# Side-chain changes in a minibinder against a cupin barrel protein

The target was a bacterial Cupin 2 conserved barrel domain protein.

Target sequence: MTRTTETGAFVRSAETAWQQMAPGVQRQILGYGPDLMMVRVEFEAGAIGAVHHHPHRQVTYVAAGAFEVTVGDESETLGAGDCFFARADVPHGVRALEAGTLVDVFTPARADFLA

Starting binder sequence: GKLTEKEKKDIVEYYRIYKKQGLSDKEIKKYYEQAAAMGYDMPAENAEYFLKNFEAFLKYIKELLAR

Backbone model:
């Protein structure tokens, strides 16, 4: 059976697998197609999302909590309702100042997450 | 093995970022290990070389950033 390249119209979080990414960091891949992917990431207080870069453009919405966010040379503290934008290949990383939730959206989809 | 010039720049920049976040060197090494396991930023052979020689690279990073 071939692996799907996109989800259906509705993705239910309760039926979607969690993946442990790092100490205190879990990821859940939500809706996607070839050009777009949404991922939910839960952080314990103090947990770090490792700094990295990728060619995918990314916007990240802070759904809950507060994060110290670094994008390139700039750092900001973001809270619920705030967003950051990581352009292609710009290094970025986060530190959860309290337990929190990030919603990452990528274009194109992170095909490497589906392997 | 060895690291490319881009990879050397990446590890220096990442160290600076982690230090601004208040991480200890021990904690920083764990995040480099996490990045390597995830396949971030460099081929596995280069990541293995970097981690095998971490103390030497850490010394290099710190000396460069002290400028």
């Amino acid at each position: 059976m071939t692996r799907t390249t996109e989800t259906g119209a509705f993705v239910r979080s309760a039926e979607t697998a969690w993946q442990q990414m790092a100490p205190g960091v879990q990821r859940q891949i939500l809706g996607y197609g070839p050009d777009l992917m949404m991922v939910r990431v839960e952080f314990e207080a103090g947990a770090i999302g490792a700094v990295h870069h990728h060619p995918h453009r990314q916007v990240t919405y802070v759904a809950a909590g507060a994060f110290e966010v670094t994008v390139g040379d700039e750092s900001e503290t973001l809270g619920a309702g705030d967003c950051f934008f990581a352009r292609a290949d710009v290094p970025h990383g986060v530190r959860a100042l309290e337990a929190g939730t990030l919603v990452d959206v990528f274009t194109p989809a992170r095909a490497d997450f589906l392997a | 093995g060895k690291l490319t010039e881009k990879e050397k720049k990446d590890i220096v920049e990442y160290y600076r970022i982690y230090k601004k976040q208040g991480l200890s060197d021990k904690e920083i090494k764990k995040y480099y290990e996490q990045a390597a396991a995830m396949g971030y930023d460099m081929p596995a052979e280069n990541a293995e070389y970097f981690l095998k020689n971490f103390e030497a690279f850490l010394k290099y990073i710190k000396e460069l950033l002290a400028r």

All structures were predicted, and every binding outcome was computed from them rather than measured.

## Step 1

Gln21→Lys changed a residue in the binder's first helix that only grazed target Thr70. Introduced into the binder, it improved predicted affinity and was carried forward. Lys21 formed a salt bridge with target Glu68 and a hydrogen bond to Thr70, suggesting that a long, positive side chain suited this acidic spot.

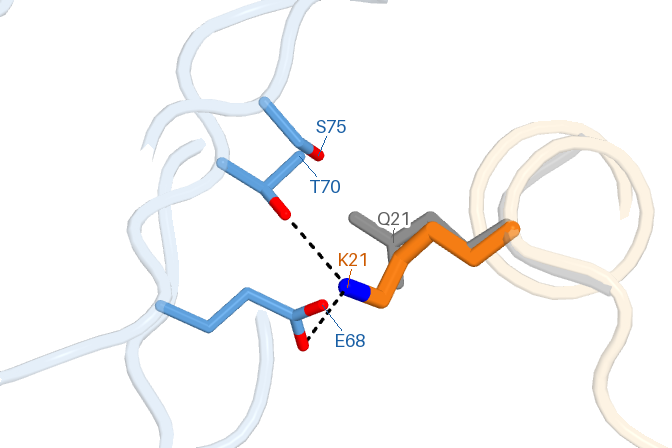
Gln21→Lys near target Glu68 and Thr70, with the old side chain gray, the new one orange and target residues blue. Dashes in these pictures mark polar contacts in a single prediction; some don't hold up in repeat predictions, and the text doesn't count them.

## Step 2

Ala35→Leu enlarged a second-helix residue that lightly touched target Ala50. Much weaker binding was computed, and the change was discarded. No reliable complex was predicted, so contacts could not explain the loss.

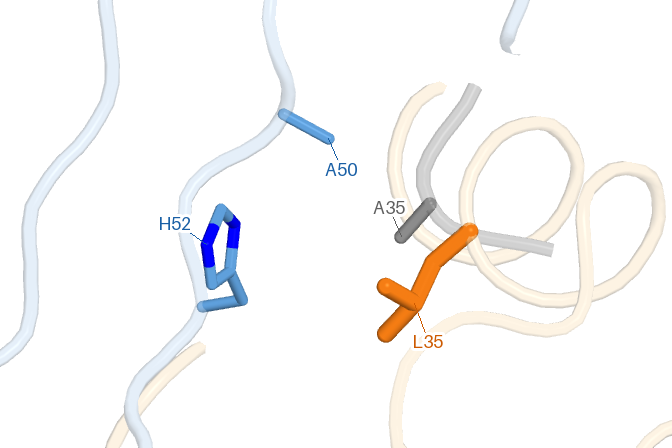
Ala35→Leu near target Ala50 and His52.

## Step 3

Asp10→Gln, Gln34→Leu and Tyr40→Arg came together. Asp10 had hydrogen-bonded to target His53 and Gln34 to the target's Ile48 backbone, while loop residue Tyr40 lay against target Ala50 and His52. Bearing these substitutions, the binder was predicted to bind far less strongly. Its placement was uncertain; leucine's inability to hydrogen-bond through its side chain may have contributed.

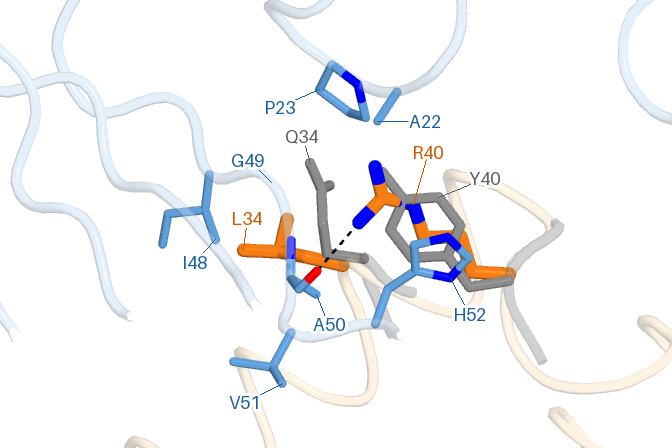
Gln34→Leu and Tyr40→Arg near target Ile48, Ala50 and His52.

## Step 4

Asp10→Ser, Ile17→Gln and Tyr31→Trp replaced, respectively, the partners of target His53, of Val51 and Pro91, and of Ile48. The modelled variant engaged the target far less strongly than the running best did. No dependable arrangement emerged, though polar glutamine plausibly matched the nonpolar valine and proline poorly.

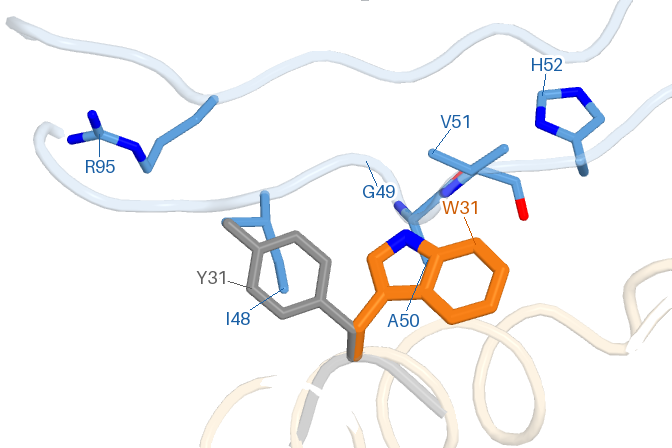
Tyr31→Trp, overlaid on the earlier pose, near target Ile48 and Ala50.

## Step 5

Tyr31→Gln, Gln34→Glu and Tyr40→Phe altered residues that together covered target Ile48, Ala50 and His52. Predicted recognition of the target was much poorer than in the running best. The complex was not reliably placed; losing the aromatic cover over target Ile48 while adding a charge nearby was one possible cause.

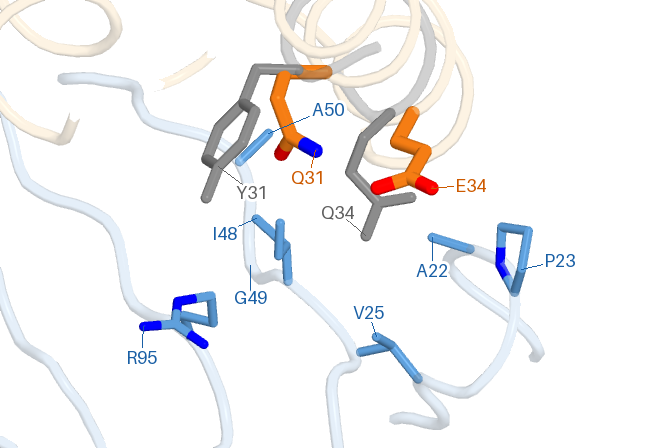
Gln34→Glu and Tyr31→Gln near target Ile48 and Ala50.

## Step 6

Glu13→Asp, Tyr14→Phe and Met38→Gln were combined. Glu13 had touched target Pro91, Tyr14 had lain along target Val51 to His53, bonding to the His53 backbone, and Met38 had covered target Met21, Ala22 and Val25. The variant's predicted grip loosened. No trustworthy pose resulted, but glutamine may have suited that hydrophobic patch less well than methionine.

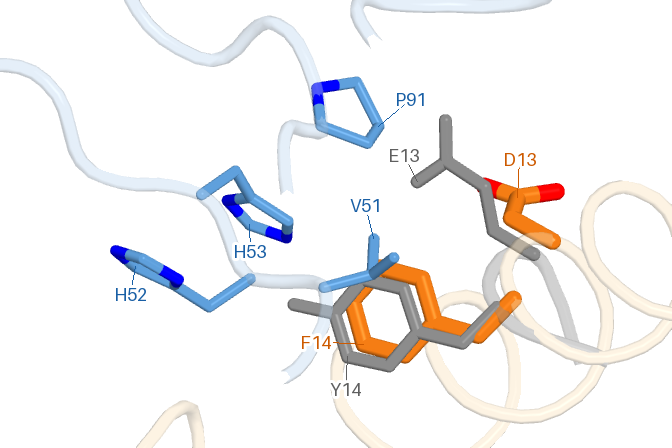
Tyr14→Phe and Glu13→Asp near target Val51, His53 and Pro91.

## Step 7

Gln34→Asn shortened a second-helix side chain that rested on target Ile48 and Ala50 and hydrogen-bonded to the Ile48 backbone. The change gave a greatly improved predicted affinity and joined Lys21 in the running best. Asn34 kept those contacts and also bonded to the target's Ala50 backbone, so the shorter amide probably fitted this strand better. Elsewhere, binder Lys20 gained a salt bridge with target Asp73, while binder Tyr14 lost its backbone bond.

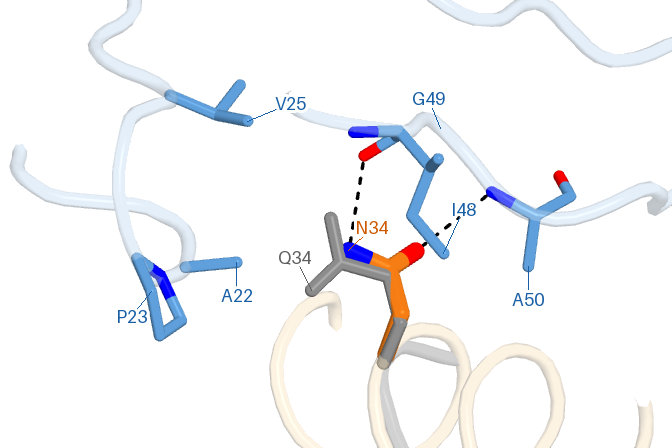
Gln34→Asn beside target Ile48, Gly49 and Ala50.

## Step 8

Lys21→Phe removed the amine that paired with target Glu68 and Thr70. Far weaker binding was computed for this change. The ring contacted target Ile48, Glu68 and Gly93 to Arg95, but the binder shifted, losing Lys20's salt bridge and Asn34's bond to target Ile48. Added packing apparently could not replace these polar links.

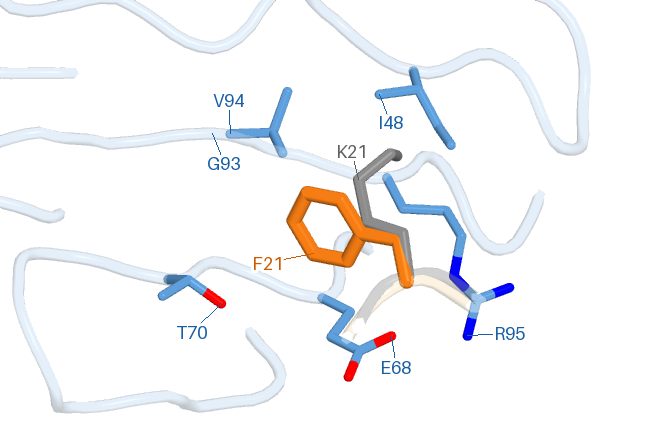
Lys21→Phe in the new pose, near target Glu68, Thr70 and Arg95.

## Step 9

Lys6→Glu and Ala35→Leu, at sites that skimmed target His53 and Ala50, accompanied Ala37→Glu, where alanine had rested on target Ala22. With these substitutions, the binder was expected to bind much less strongly. Its position was unresolved; a larger, charged residue may have fitted poorly against target Ala22.

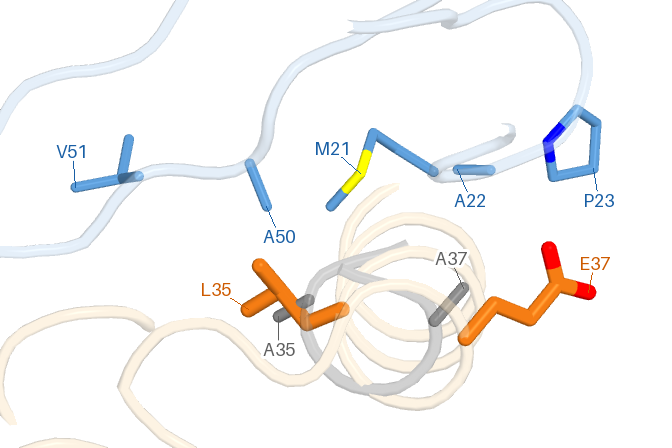
Ala37→Glu and Ala35→Leu, overlaid on the earlier pose, near target Ala22 and Ala50.

## Step 10

Glu13→Leu accompanied the loop changes Tyr40→Lys and Asp41→Asn. Tyr40 had leaned on target Ala50 and His52, while the other residues made only faint contact. In prediction, the variant engaged the target far less strongly than the running best did. Asn41 bonded to the target's Val51 backbone, but Leu13 remained peripheral and Lys40 scarcely reached target His52. Lost aromatic packing may have contributed, as may the loss of binder Arg16's salt bridge with target Asp73.

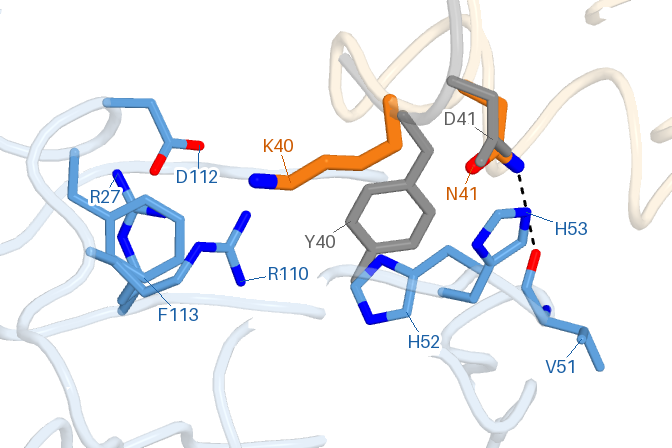
Tyr40→Lys and Asp41→Asn near target Val51, His52 and His53.

## Step 11

Asp10→Met, Ile17→Trp and Asn34→Leu replaced the partners of target His53, of Val51 and Pro91, and of Ile48 and Ala50. Modelled recognition was far poorer than in the running best. In a shifted pose, Trp17 made broad contact and bonded to target Thr70, while Met10 and Leu34 merely lay against target His53 and Ala22, respectively. Extra bulk seemingly failed to offset the lost hydrogen bonds.

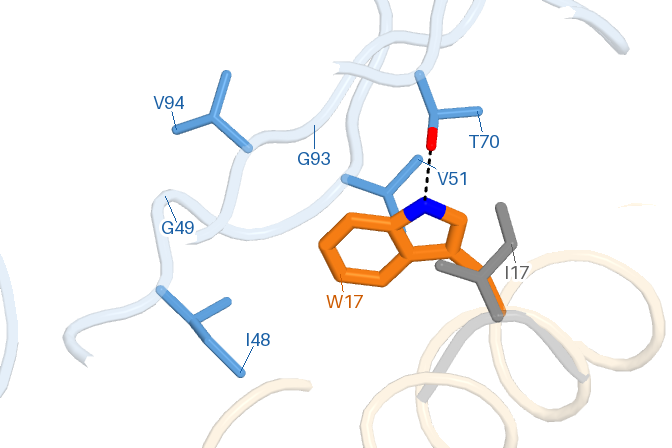
Ile17→Trp in the new pose, near target Ile48, Val51 and Thr70.

## Step 12

Arg16→Ala, Asn34→Leu and Ala37→Ser changed residues that had paired with target Asp73, bonded to the Ile48 and Ala50 backbone, and touched Ala22, respectively. The computed grip loosened sharply. No credible complex was obtained, but removal of the Asn34 amide was again a plausible contributor.

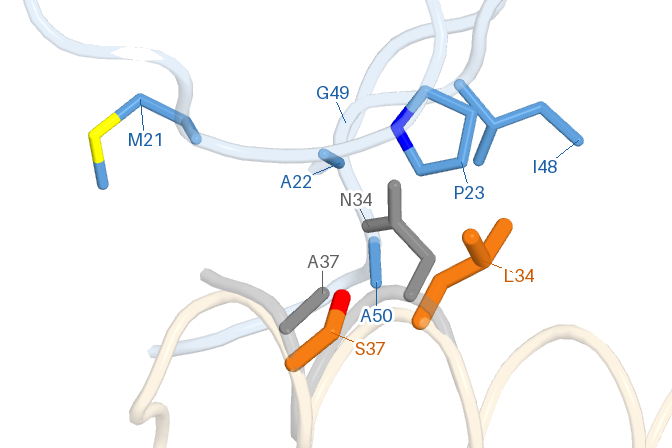
Asn34→Leu and Ala37→Ser near target Ala22, Ile48 and Ala50.

## Step 13

Lys6→Glu, Tyr14→Ile and Asn34→Asp altered a glancing contact with target His53, the ring along target Val51 to His53, and the amide bonded to target Ile48 and Ala50. Together they severely compromised predicted affinity. The pose was uncertain. Aspartate cannot donate hydrogen bonds as asparagine does, which may have compounded the loss of the ring.

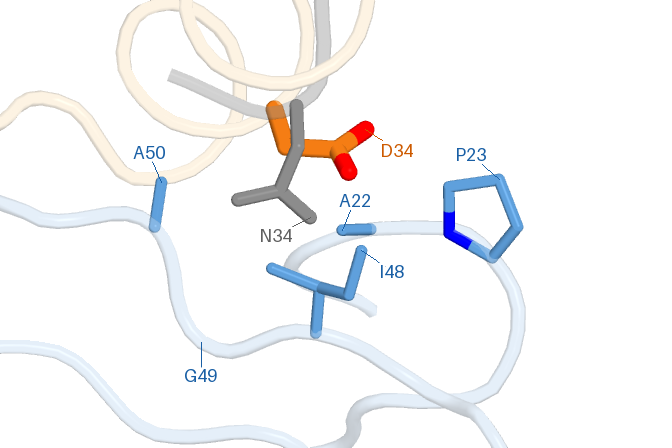
Asn34→Asp near target Ile48, Gly49 and Ala50.

## Step 14

Ile17→Leu, Lys20→Arg and Lys21→Leu changed first-helix residues facing target Val51 and Pro91, Asp73, and Glu68 and Thr70, respectively. The calculation gave much weaker binding. Both leucines found packing around target Thr70, and Arg20 bonded to the target's Gly72 backbone. However, the lysines' salt bridges disappeared, and the binder shifted and lost Asn34's backbone bonds, which probably outweighed those gains.

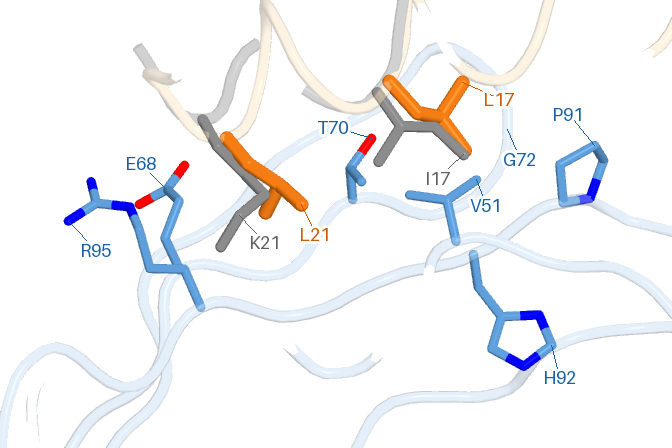
Lys21→Leu and Ile17→Leu in the new pose, near target Val51, Glu68 and Thr70.

## Step 15

Asp10→Gln alone replaced the first-helix carboxylate that hydrogen-bonded to target His53. Bearing this substitution, the binder was predicted to bind less strongly. Gln10 hardly reached the histidine, although binder Tyr14 gained hydrogen bonds to it. The short, acidic side chain appeared to be the better partner for the imidazole ring.

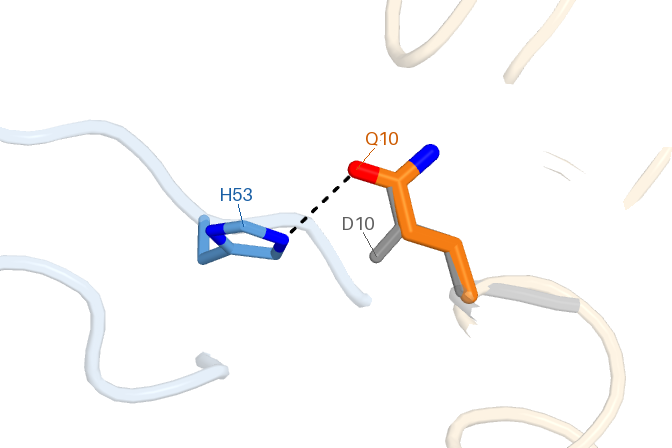
Asp10→Gln beside target His53.

## Step 16

Lys6→Glu, Arg16→Lys and Ala35→Leu were combined. Arg16 had formed a salt bridge with target Asp73, while Lys6 and Ala35 only brushed target His53 and Ala50. The modelled variant engaged the target more strongly than the running best did, and all three changes were kept.

Leu35 settled against target Ala50, Glu6 remained marginal, and Lys16 made no lasting contact. Binder Asp41 also gained a bond to the target's His53 backbone. The added packing may have helped, but Ala35→Leu alone had fared badly in step 2. Any benefit therefore seemed to depend on context, perhaps the neighboring Asn34, and no single change could be credited.

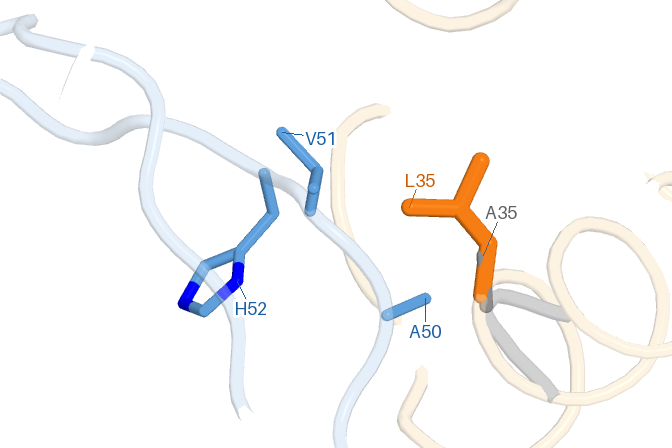
Ala35→Leu near target Ala50, Val51 and His52.

## Step 17

Glu6→Gln, Tyr14→Glu and Asp41→Glu came together. Glu6 had grazed target His53, Tyr14 had covered target Val51 and His52, and Asp41 had touched target His52 and bonded to the His53 backbone. Predicted recognition was far poorer than in the running best. No reliable pose was found; a carboxylate was probably a poor substitute for tyrosine's ring.

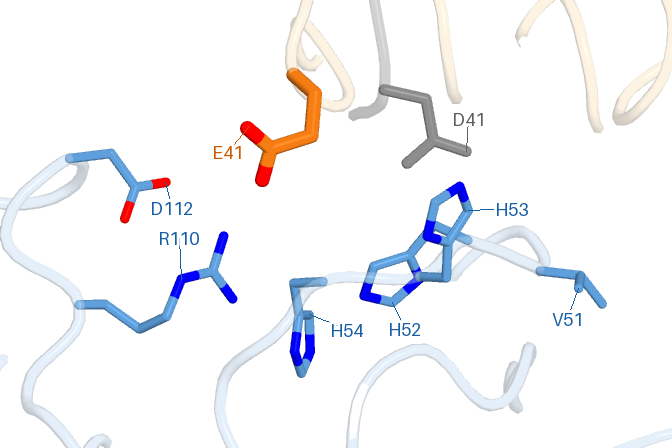
Asp41→Glu, overlaid on the earlier pose, near target His52 and His53.

## Step 18

Glu6→Asp and Lys30→His, at sites in faint contact with target His53 and Ile48, accompanied Tyr14→Asp, which replaced the ring over target Val51 and His52. The variant's expected grip loosened greatly. The binder could not be placed with confidence, consistent with a need for Tyr14, although that position was never changed alone.

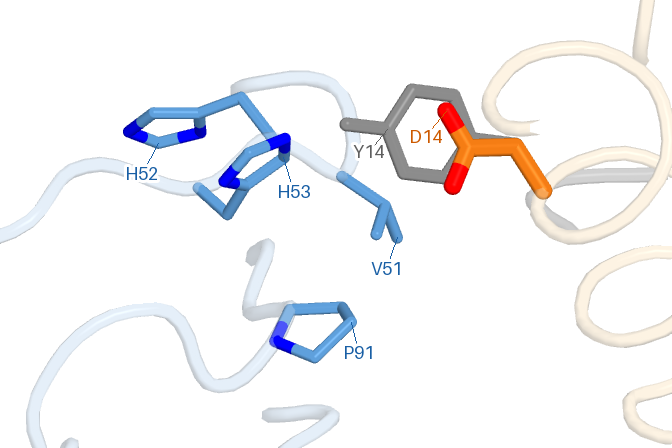
Tyr14→Asp, overlaid on the earlier pose, near target Val51 and His52.

## Final design and target preferences

The best design came from step 16 and carried Lys6→Glu, Arg16→Lys, Gln21→Lys, Gln34→Asn and Ala35→Leu. It was predicted to bind far better than the starting design, with a confidently modelled interface.

Final binder sequence: GKLTEEEKKDIVEYYKIYKKKGLSDKEIKKYYENLAAMGYDMPAENAEYFLKNFEAFLKYIKELLAR

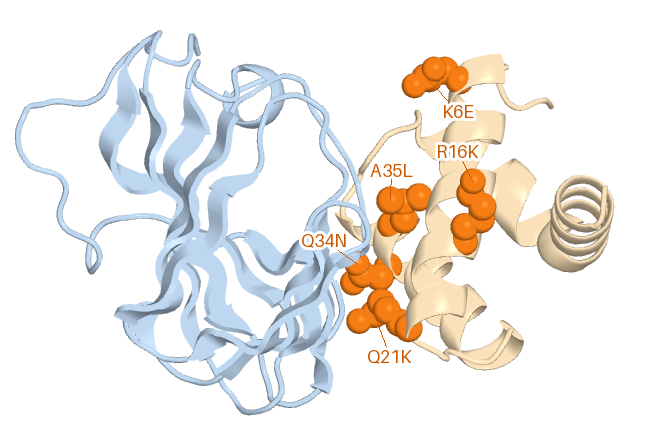
The final complex, with the target pale blue, the binder pale orange and side chains that differ from the start as orange spheres.

The predictions favored well-placed polar side chains, most clearly at binder positions tested singly: asparagine at 34 for the backbone of target Ile48 and Ala50, lysine at 21 for target Glu68 and Thr70, and aspartate at 10 for target His53. Binder Tyr18, Lys20 and Asp41 added polar links to target Val51, Asp73 and His53, respectively.

On less direct evidence, they favored aromatic or nonpolar packing around these links: binder Tyr14, Ile17 and Tyr40 over target Val51, His52 and Pro91, Tyr31 on target Ile48, and a small Ala37 with Met38 at the target's Met21, Ala22 and Val25 patch. Leucine at binder position 35 was favored only alongside other changes.

The predictions argued against trading the polar residues at 21 and 34 for hydrophobic bulk, even where packing increased. Combinations that put an acid at 14, 34 or 37, glutamine at 17 or 38, or a basic residue at 40 were also disfavored.